# Mutating a minibinder against Escherichia coli GfcC

Target, the uncharacterized protein GfcC: QGTVTIYLPGEQQTLSVGPVENVVQLVTQPQLRDRLWWPGALLTDSAAKAKALKDYQHVMAQLASWEAEADDDVAATIKSVRQQLLNLNITGRLPVKLDPDFVRVDENSNPPLVGDYTLYTVQRPVTITLLGAVSGAGQLPWQAGRSVTDYLQDHPRLAGADKNNVMVITPEGETVVAPVALWNKRHVEPPPGSQLWLGFSAHVLPEKYADLNDQIVSVLTQRVPD

Starting binder: MSEEEREREREETINRIIALFLRRLELEREDARRRGDRRGARRRYSRKEILLQFIRYYRYYGDDYSNIHDLFDVFYRRLRRVLRQ

A model of the two together, with the target as the first chain:
Amino acid sequence: QGTVTIYLPGEQQTLSVGPVENVVQLVTQPQLRDRLWWPGALLTDSAAKAKALKDYQHVMAQLASWEAEADDDVAATIKSVRQQLLNLNITGRLPVKLDPDFVRVDENSNPPLVGDYTLYTVQRPVTITLLGAVSGAGQLPWQAGRSVTDYLQDHPRLAGADKNNVMVITPEGETVVAPVALWNKRHVEPPPGSQLWLGFSAHVLPEKYADLNDQIVSVLTQRVPD
Amino acid sequence: MSEEEREREREETINRIIALFLRRLELEREDARRRGDRRGARRRYSRKEILLQFIRYYRYYGDDYSNIHDLFDVFYRRLRRVLRQ
Repeated sequence: QGTVTIYLPGEQQTLSVGPVENVVQLVTQPQLRDRLWWPGALLTDSAAKAKALKDYQHVMAQLASWEAEADDDVAATIKSVRQQLLNLNITGRLPVKLDPDFVRVDENSNPPLVGDYTLYTVQRPVTITLLGAVSGAGQLPWQAGRSVTDYLQDHPRLAGADKNNVMVITPEGETVVAPVALWNKRHVEPPPGSQLWLGFSAHVLPEKYADLNDQIVSVLTQRVPD
Repeated sequence: MSEEEREREREETINRIIALFLRRLELEREDARRRGDRRGARRRYSRKEILLQFIRYYRYYGDDYSNIHDLFDVFYRRLRRVLRQ
């Protein structure tokens, strides 16, 4: 059986739900009806949080170490990225589907719940967040139909930036590659609340930091939704 | 209207939309077969796959539309674009 502490949008007091046996019982609770936007829901526990915090600390240490070694122009980009990733509220993410309509349809989407959990929730965001080796990182207004390449207009790449791809991180914590180079461009529309990660070029990353883009993306999937 | 009735209505609406979408796809497959378009004639989509994709799109875009049929048309157009790639 599981006990879940729930942060609802706009409320400082938490809601406690339990005992529940599985994800279906959690997401169908009447106390949750019409009170949240399911794509932005994040379920976690203390073990997932501890691992995510270790991964975040490792990423920040690698960025600091690389900044000290890099040429001046790339070091400035790394410093910008470190500033963007400072103060992230890392909580971890359990790999479960939480949408009650999805969970009803997919028999594989109903794992058991045992122990203590936290559910973070939000209302539907009206922004996307631009991050990485890019000028003017931050929140941009979301618009239906607007593509990744549209969001990048007026946001030039910084030194050492990847020129071919942007990683879209959806509110569910899924990742989608958005090709943005002239030769490979595809129309990709990020959902509301997405993070757009414009990473470091493989040509710039030293071998010992070869996984850094993937490590950063993984950390970005595990932050408290906002 | 009770909360139970509201949930049942939403589920019925979603199921109707998926049935309409699958019917449109079958008509497109028949038309592709008549034209000799082998790629279009071979496409298959399960009801479950379509339902899961629509649930996601409904969550992202549903609040922007007062008419669910307009949302369905947007969803259908976007799914067709993805599948053609």

All structures and changes in binding described here are computational predictions, and none has been checked by experiment.

## Round 1: K48L/R59N/Y60H

Problem: Does K48L/R59N/Y60H improve or worsen binding?

Solution: It is predicted to worsen it greatly, so the starting design remains the running best. On the binder's helix 3, Lys48 originally pairs with target Asp106, Arg59 with target Asp99 and Asp101, and Tyr60 hydrogen-bonds to target Glu172. The variant cannot be placed reliably. Losing both positive charges may matter, but no single mutation can be blamed.

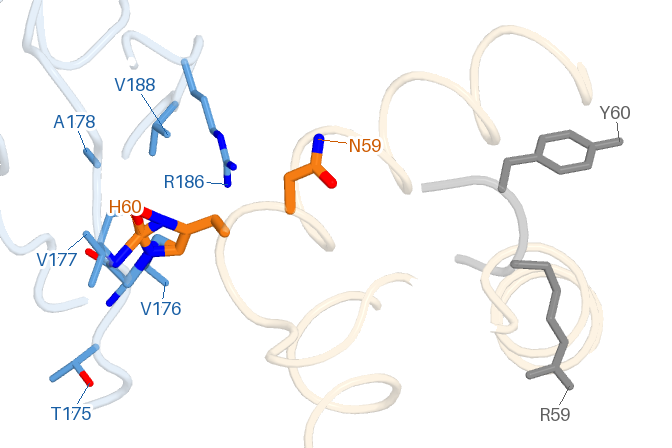
Y60H and R59N near target Thr175, Val177 and Arg186, with the old binder overlaid on the new pose, old side chains gray, new ones orange and target residues blue. In every panel, a dashed line is a polar contact in that particular model; the discussion ignores those that don't recur across predictions.

## Round 2: L51F/Y60I

Problem: Is the L51F/Y60I variant an upgrade or a downgrade?

Solution: A large predicted upgrade, and both mutations are carried forward. On binder helix 3, Phe51 rests against target Val105 as leucine did. Binder Ile60 keeps the backbone hydrogen bond to target Arg124 and contact with Pro191, but gives up tyrosine's other partners. The binder shifts, bringing its Arg16 to target Ala144 and its Asp31 to target Arg186. This repositioning may explain the gain, which cannot be assigned to either mutation alone.

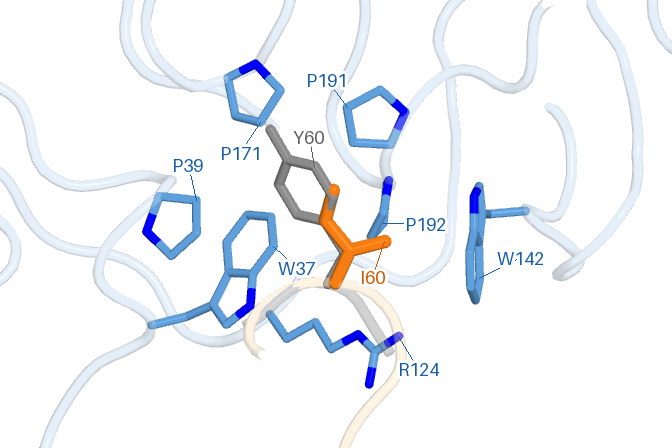
Y60I among target Trp37, Arg124, Trp142 and Pro191.

## Round 3: L27D/Y61F

Problem: What does L27D/Y61F do to binding?

Solution: It leaves predicted binding about the same and is not kept. Asp27, on binder helix 1, adds a salt bridge to target Arg186. Phe61, on helix 3, still touches target Trp142 but loses Ala144 and, lacking a hydroxyl, the hydrogen bond to Glu189. Gain and loss may cancel.

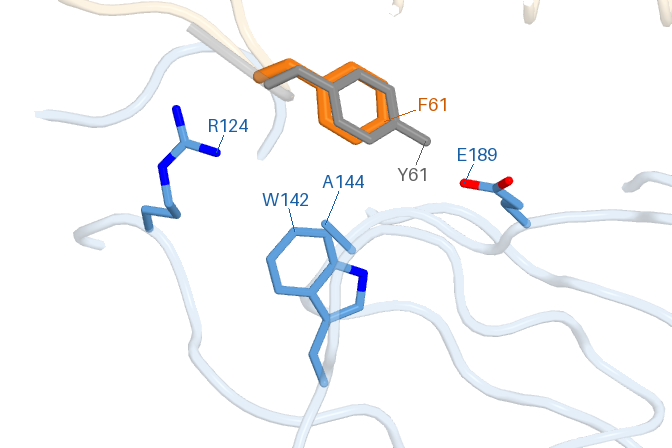
Y61F beside target Trp142, Ala144 and Glu189.

## Round 4: R16L/L52M/R59V

Problem: Can you tell whether R16L/L52M/R59V improves or worsens binding?

Solution: It worsens predicted binding sharply and is dropped. In the running best, binder Arg16 touches target Ala144, binder Leu52 meets target Phe102 and Val105, and binder Arg59 bridges the target's Asp99 and Asp101. No dependable pose emerges afterward. Valine cannot form those bridges, though the other mutations may contribute too.

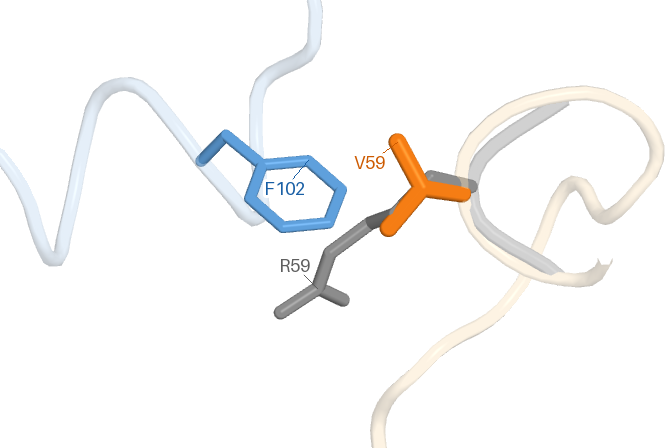
R59V with target Phe102, the old binder overlaid on the new pose.

## Round 5: R59K

Problem: For binding, is R59K an upgrade or a downgrade?

Solution: Neither; it is a predicted sideways move, and arginine stays. Binder Lys59 preserves the salt bridges to target Asp99 and Asp101, the backbone hydrogen bond to Trp37 and the contact with Pro39. This suggests that either long, positive side chain suits the acidic patch.

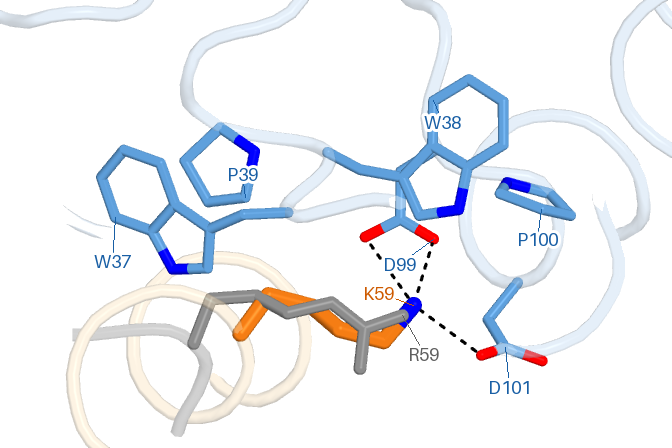
R59K facing target Trp37, Pro39, Asp99 and Asp101.

## Round 6: I55R/R59I

Problem: How does I55R/R59I affect binding?

Solution: It severely impairs predicted binding and is discarded. Binder Ile55, a helical turn from Arg59, lies against target Asp101 beforehand, and the variant's placement is uncertain. A positive charge at 55 apparently cannot stand in for the one at 59, although the two effects are not separated.

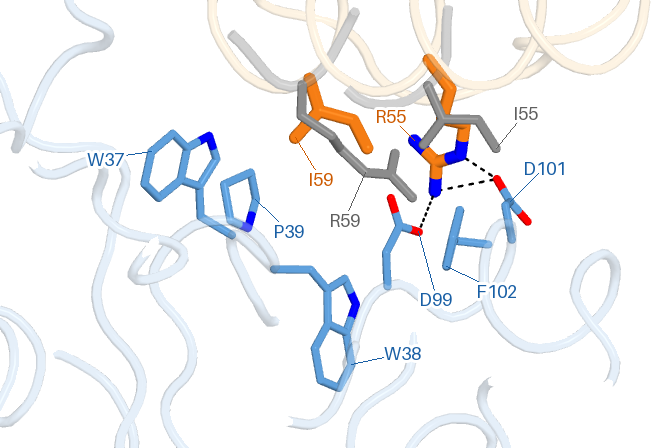
R59I and I55R near target Asp99, Asp101 and Phe102.

## Round 7: T13I/F51E/N67F

Problem: Does T13I/F51E/N67F improve or worsen binding?

Solution: Neither; it looks neutral in the prediction, and the running best stands. Binder positions 13, in helix 1, and 67, in a loop, make no lasting target contact before or after. Binder Glu51 still touches target Val105, suggesting that an aromatic ring is not essential there.

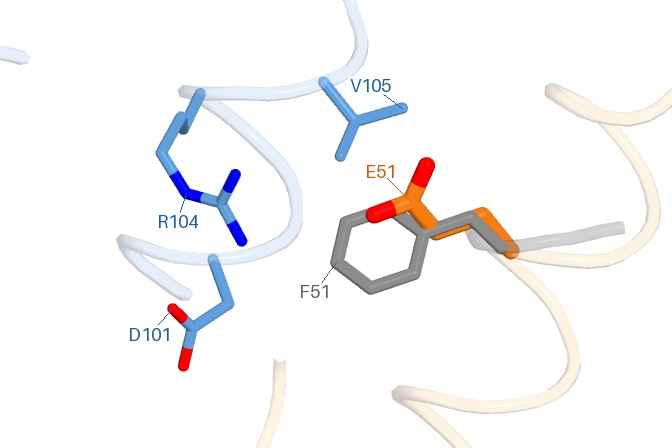
F51E beside target Asp101, Arg104 and Val105.

## Round 8: K48L/I68K

Problem: Is K48L/I68K an upgrade or a downgrade?

Solution: A predicted downgrade, so it is left behind. Binder Lys48 pairs with target Glu107 and hydrogen-bonds to the backbone of Val105, whereas leucine only leans on target Phe102 and Asp106. Lys68, on binder helix 4, makes fuller contact with target Asp101. The lost polar interactions are a plausible cause, but neither mutation is tested alone.

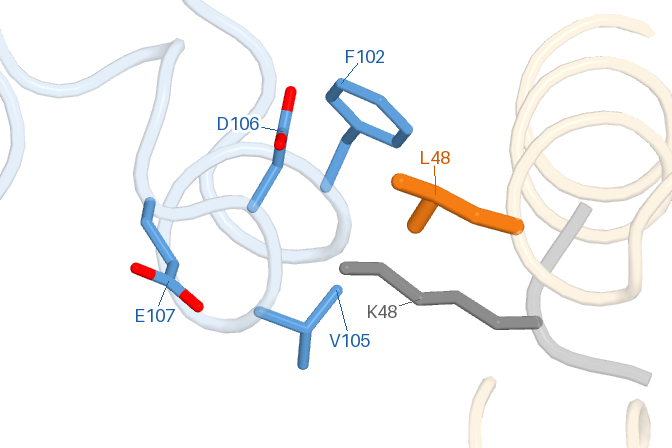
K48L among target Phe102, Val105, Asp106 and Glu107.

## Round 9: R34D/R59K

Problem: What does R34D/R59K do to binding?

Solution: Computed binding is essentially unchanged, and neither mutation is kept. On binder helix 1, R34D removes a positive charge near target Arg186 but creates no stable contact. Binder Lys59 again holds both target aspartates. Relieving that possible repulsion seems to be worth little.

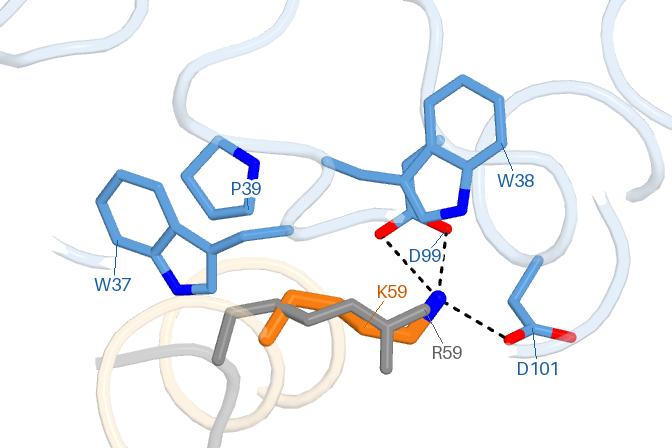
R59K with target Trp37, Asp99 and Asp101.

## Round 10: L20Q

Problem: Can you tell whether L20Q improves or worsens binding?

Solution: It improves predicted binding and joins the running best. On binder helix 1, Leu20 only grazes target Glu189, while glutamine settles against it and forms a hydrogen bond. Binder Arg23 also gains a salt bridge to Glu189 and contact with target His187. An amide probably suits this acidic neighbor better than a hydrocarbon, even though binder Asp31 loses its bridge to target Arg186.

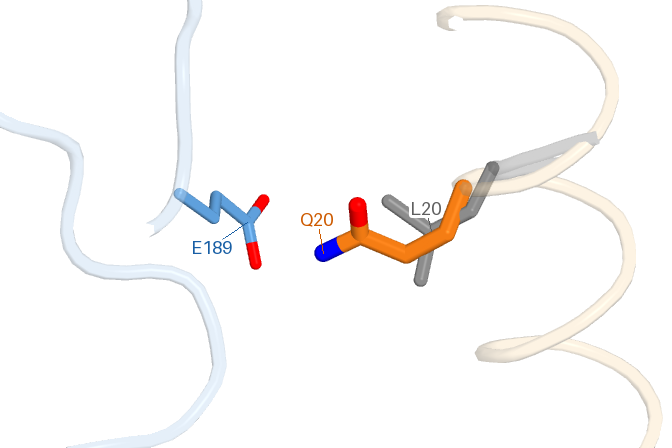
L20Q next to target Glu189.

## Round 11: R59Y

Problem: Is the R59Y variant an upgrade or a downgrade?

Solution: A large predicted downgrade, so arginine remains. Binder Tyr59 lies against target Trp37, Trp38 and Pro39 but forfeits the salt bridges to Asp99 and Asp101. Binder Gln20 also loses its hold on target Glu189. This single mutation is the clearest sign that extra packing does not replace the charge at 59.

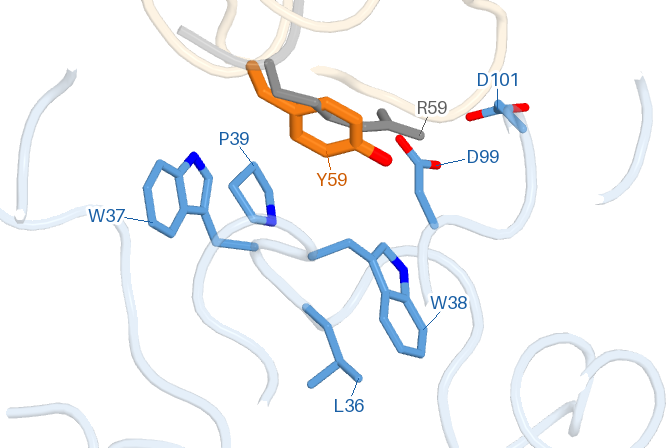
R59Y among target Trp37, Trp38, Pro39, Asp99 and Asp101.

## Round 12: R23N/R59M

Problem: What effect does R23N/R59M have on binding?

Solution: It greatly impairs modelled binding and is rejected. The mutations remove the charges that pair binder Arg23 with target Glu189 and binder Arg59 with the target aspartates, and no trustworthy pose results. Methionine is long but neutral, which fits a need for charge at 59, though R23N may share the blame.

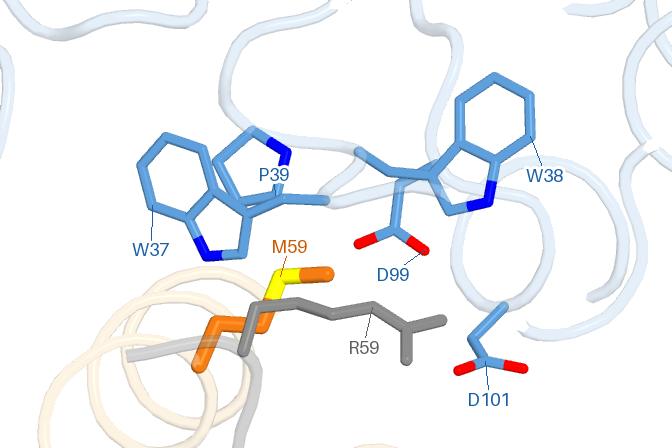
R59M near target Pro39, Asp99 and Asp101.

## Round 13: I60Y

Problem: Does I60Y improve or worsen binding?

Solution: Neither; the prediction is neutral, and isoleucine stays. Restoring binder Tyr60 recovers contacts with target Trp37 and Pro39 and the hydrogen bond to Glu172, while giving up Trp142. Both residues touch target Pro191 and Pro192 and make a backbone hydrogen bond to Arg124, so those shared features may matter most.

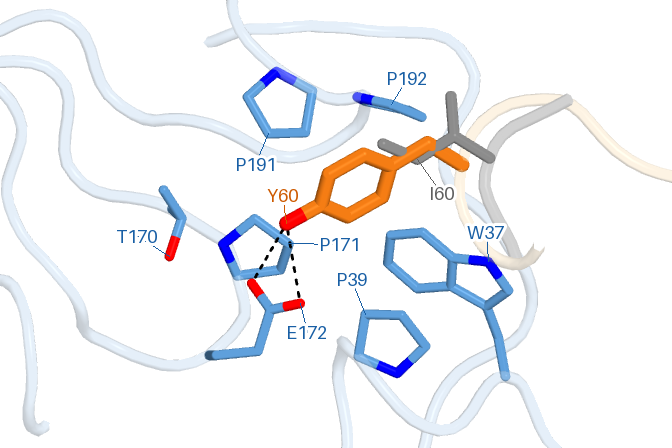
I60Y among target Trp37, Glu172, Pro191 and Pro192.

## Round 14: A19K/E26R/L27N

Problem: Is A19K/E26R/L27N an upgrade or a downgrade?

Solution: A slight predicted upgrade, and all three helix 1 mutations are carried forward. Binder positions 19 and 26 have no persistent target partner in either design. Binder Asn27 touches target Arg186 as leucine did, and binder Asp31 regains its salt bridge there. That bridge may help, but the contacts do not single out a mutation.

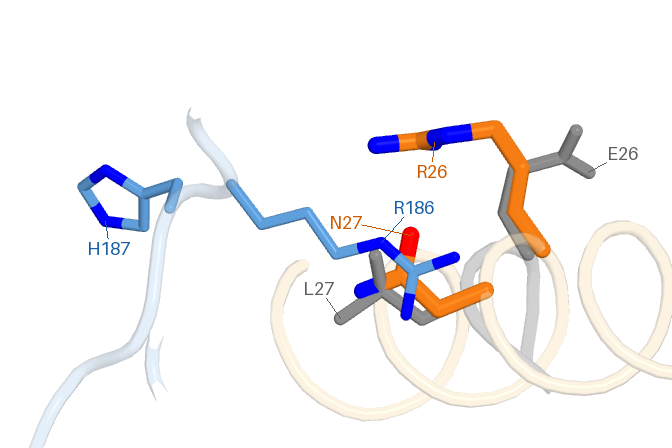
L27N and E26R with target Arg186 and His187.

## Round 15: Q20R

Problem: What does Q20R do to binding?

Solution: It impairs predicted binding, so glutamine is retained. Binder Arg20 forms a salt bridge to target Glu189 in place of glutamine's hydrogen bond and close contact, and binder Arg16 leaves target Ala144. With binder Arg23 already paired to Glu189, a compact neutral amide may fit better than another bulky cation.

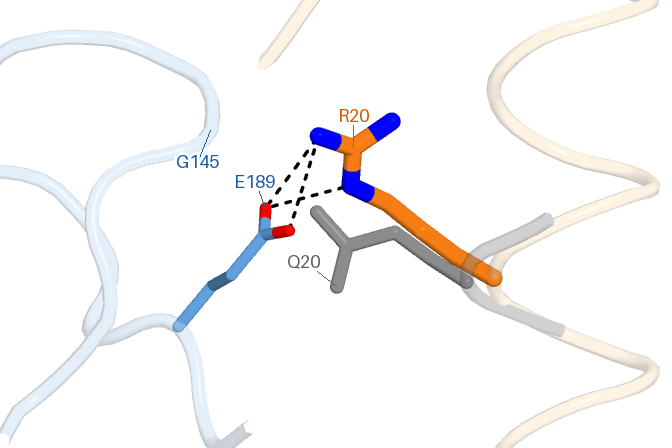
Q20R near target Gly145 and Glu189.

## Round 16: Q53L/I60Y/H69F

Problem: Does Q53L/I60Y/H69F improve or worsen binding?

Solution: Neither; expected binding is similar, and the running best holds. Binder positions 53, on helix 3, and 69, on helix 4, do not consistently reach the target before or after. Binder Tyr60 regains its hydrogen bond to target Glu172, again without evident benefit.

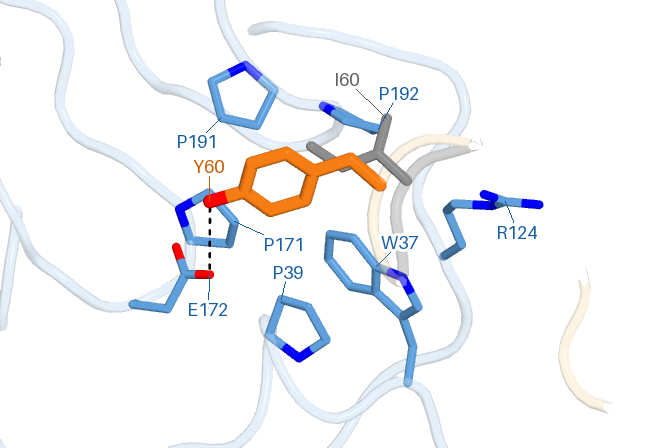
I60Y beside target Arg124, Glu172 and Pro191.

## Round 17: G40A/I60Y/H69F

Problem: Is G40A/I60Y/H69F an upgrade or a downgrade?

Solution: Neither; it is a computed sideways move and is not adopted. Position 40, on binder helix 2, stays out of regular contact, and binder Tyr60 resumes its earlier interactions. Binder Phe69 now touches target Arg104, while binder Ile68 loses target Asp101, perhaps an even trade.

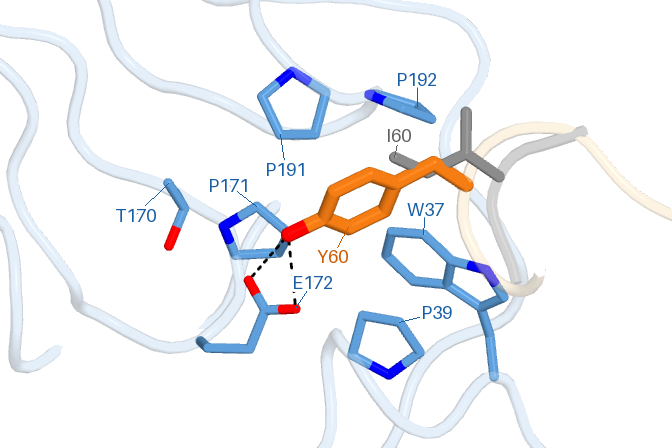
I60Y with target Trp37, Pro39, Glu172 and Pro192.

## Round 18: R23G

Problem: How does R23G affect binding?

Solution: It weakens predicted binding, and arginine stays. Glycine at binder position 23 loses both the contact with target His187 and the salt bridge to Glu189, and binder Gln20 no longer sits closely against that glutamate. These losses probably explain the decline, and glycine may also loosen helix 1.

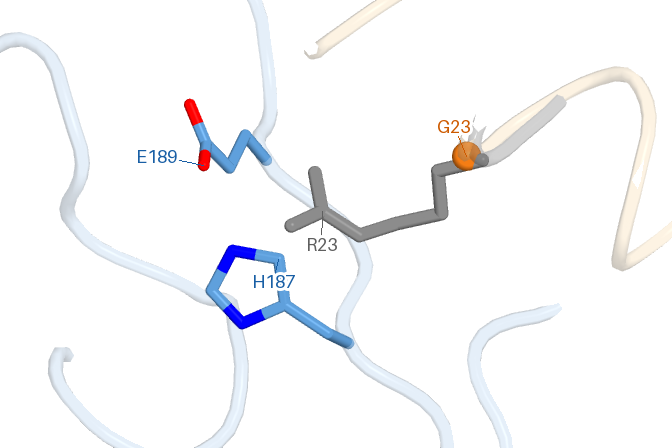
R23G beside target His187 and Glu189.

## The resulting design

The best design overall comes from round 14. It carries A19K/L20Q/E26R/L27N/L51F/Y60I and is predicted to bind far better than the start, with a confidently modelled interface.

Final binder: MSEEEREREREETINRIIKQFLRRLRNEREDARRRGDRRGARRRYSRKEIFLQFIRYYRIYGDDYSNIHDLFDVFYRRLRRVLRQ

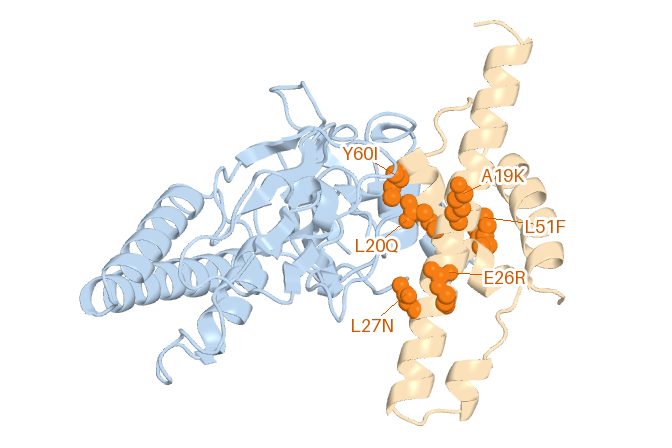
The whole final complex, with the target pale blue, the binder pale orange and side chains that differ from the start as orange spheres.

## What GfcC wants from a binder

Above all, the predictions favor arginine or lysine at binder position 59, facing target Asp99 and Asp101. Every variant with a neutral residue there fares far worse, although only tyrosine is tested alone.

Elsewhere on helix 3, the favored design sets Phe51, Leu52 and Ile55 against the target patch around Phe102 and Val105, with binder Lys48 reaching target Glu107. Binder position 60 accepts isoleucine or tyrosine against target Pro191 and Pro192. Position 51 also appears tolerant, so the source of the large gain from L51F/Y60I remains unresolved.

On helix 1, the predictions favor glutamine at 20 and arginine at 23, together engaging target Glu189, while binder Glu30 and Asp31 pair with target Arg186. They argue against leucine or arginine at 20, glycine at 23, loss of the charge at 59 and, less certainly, leucine at 48.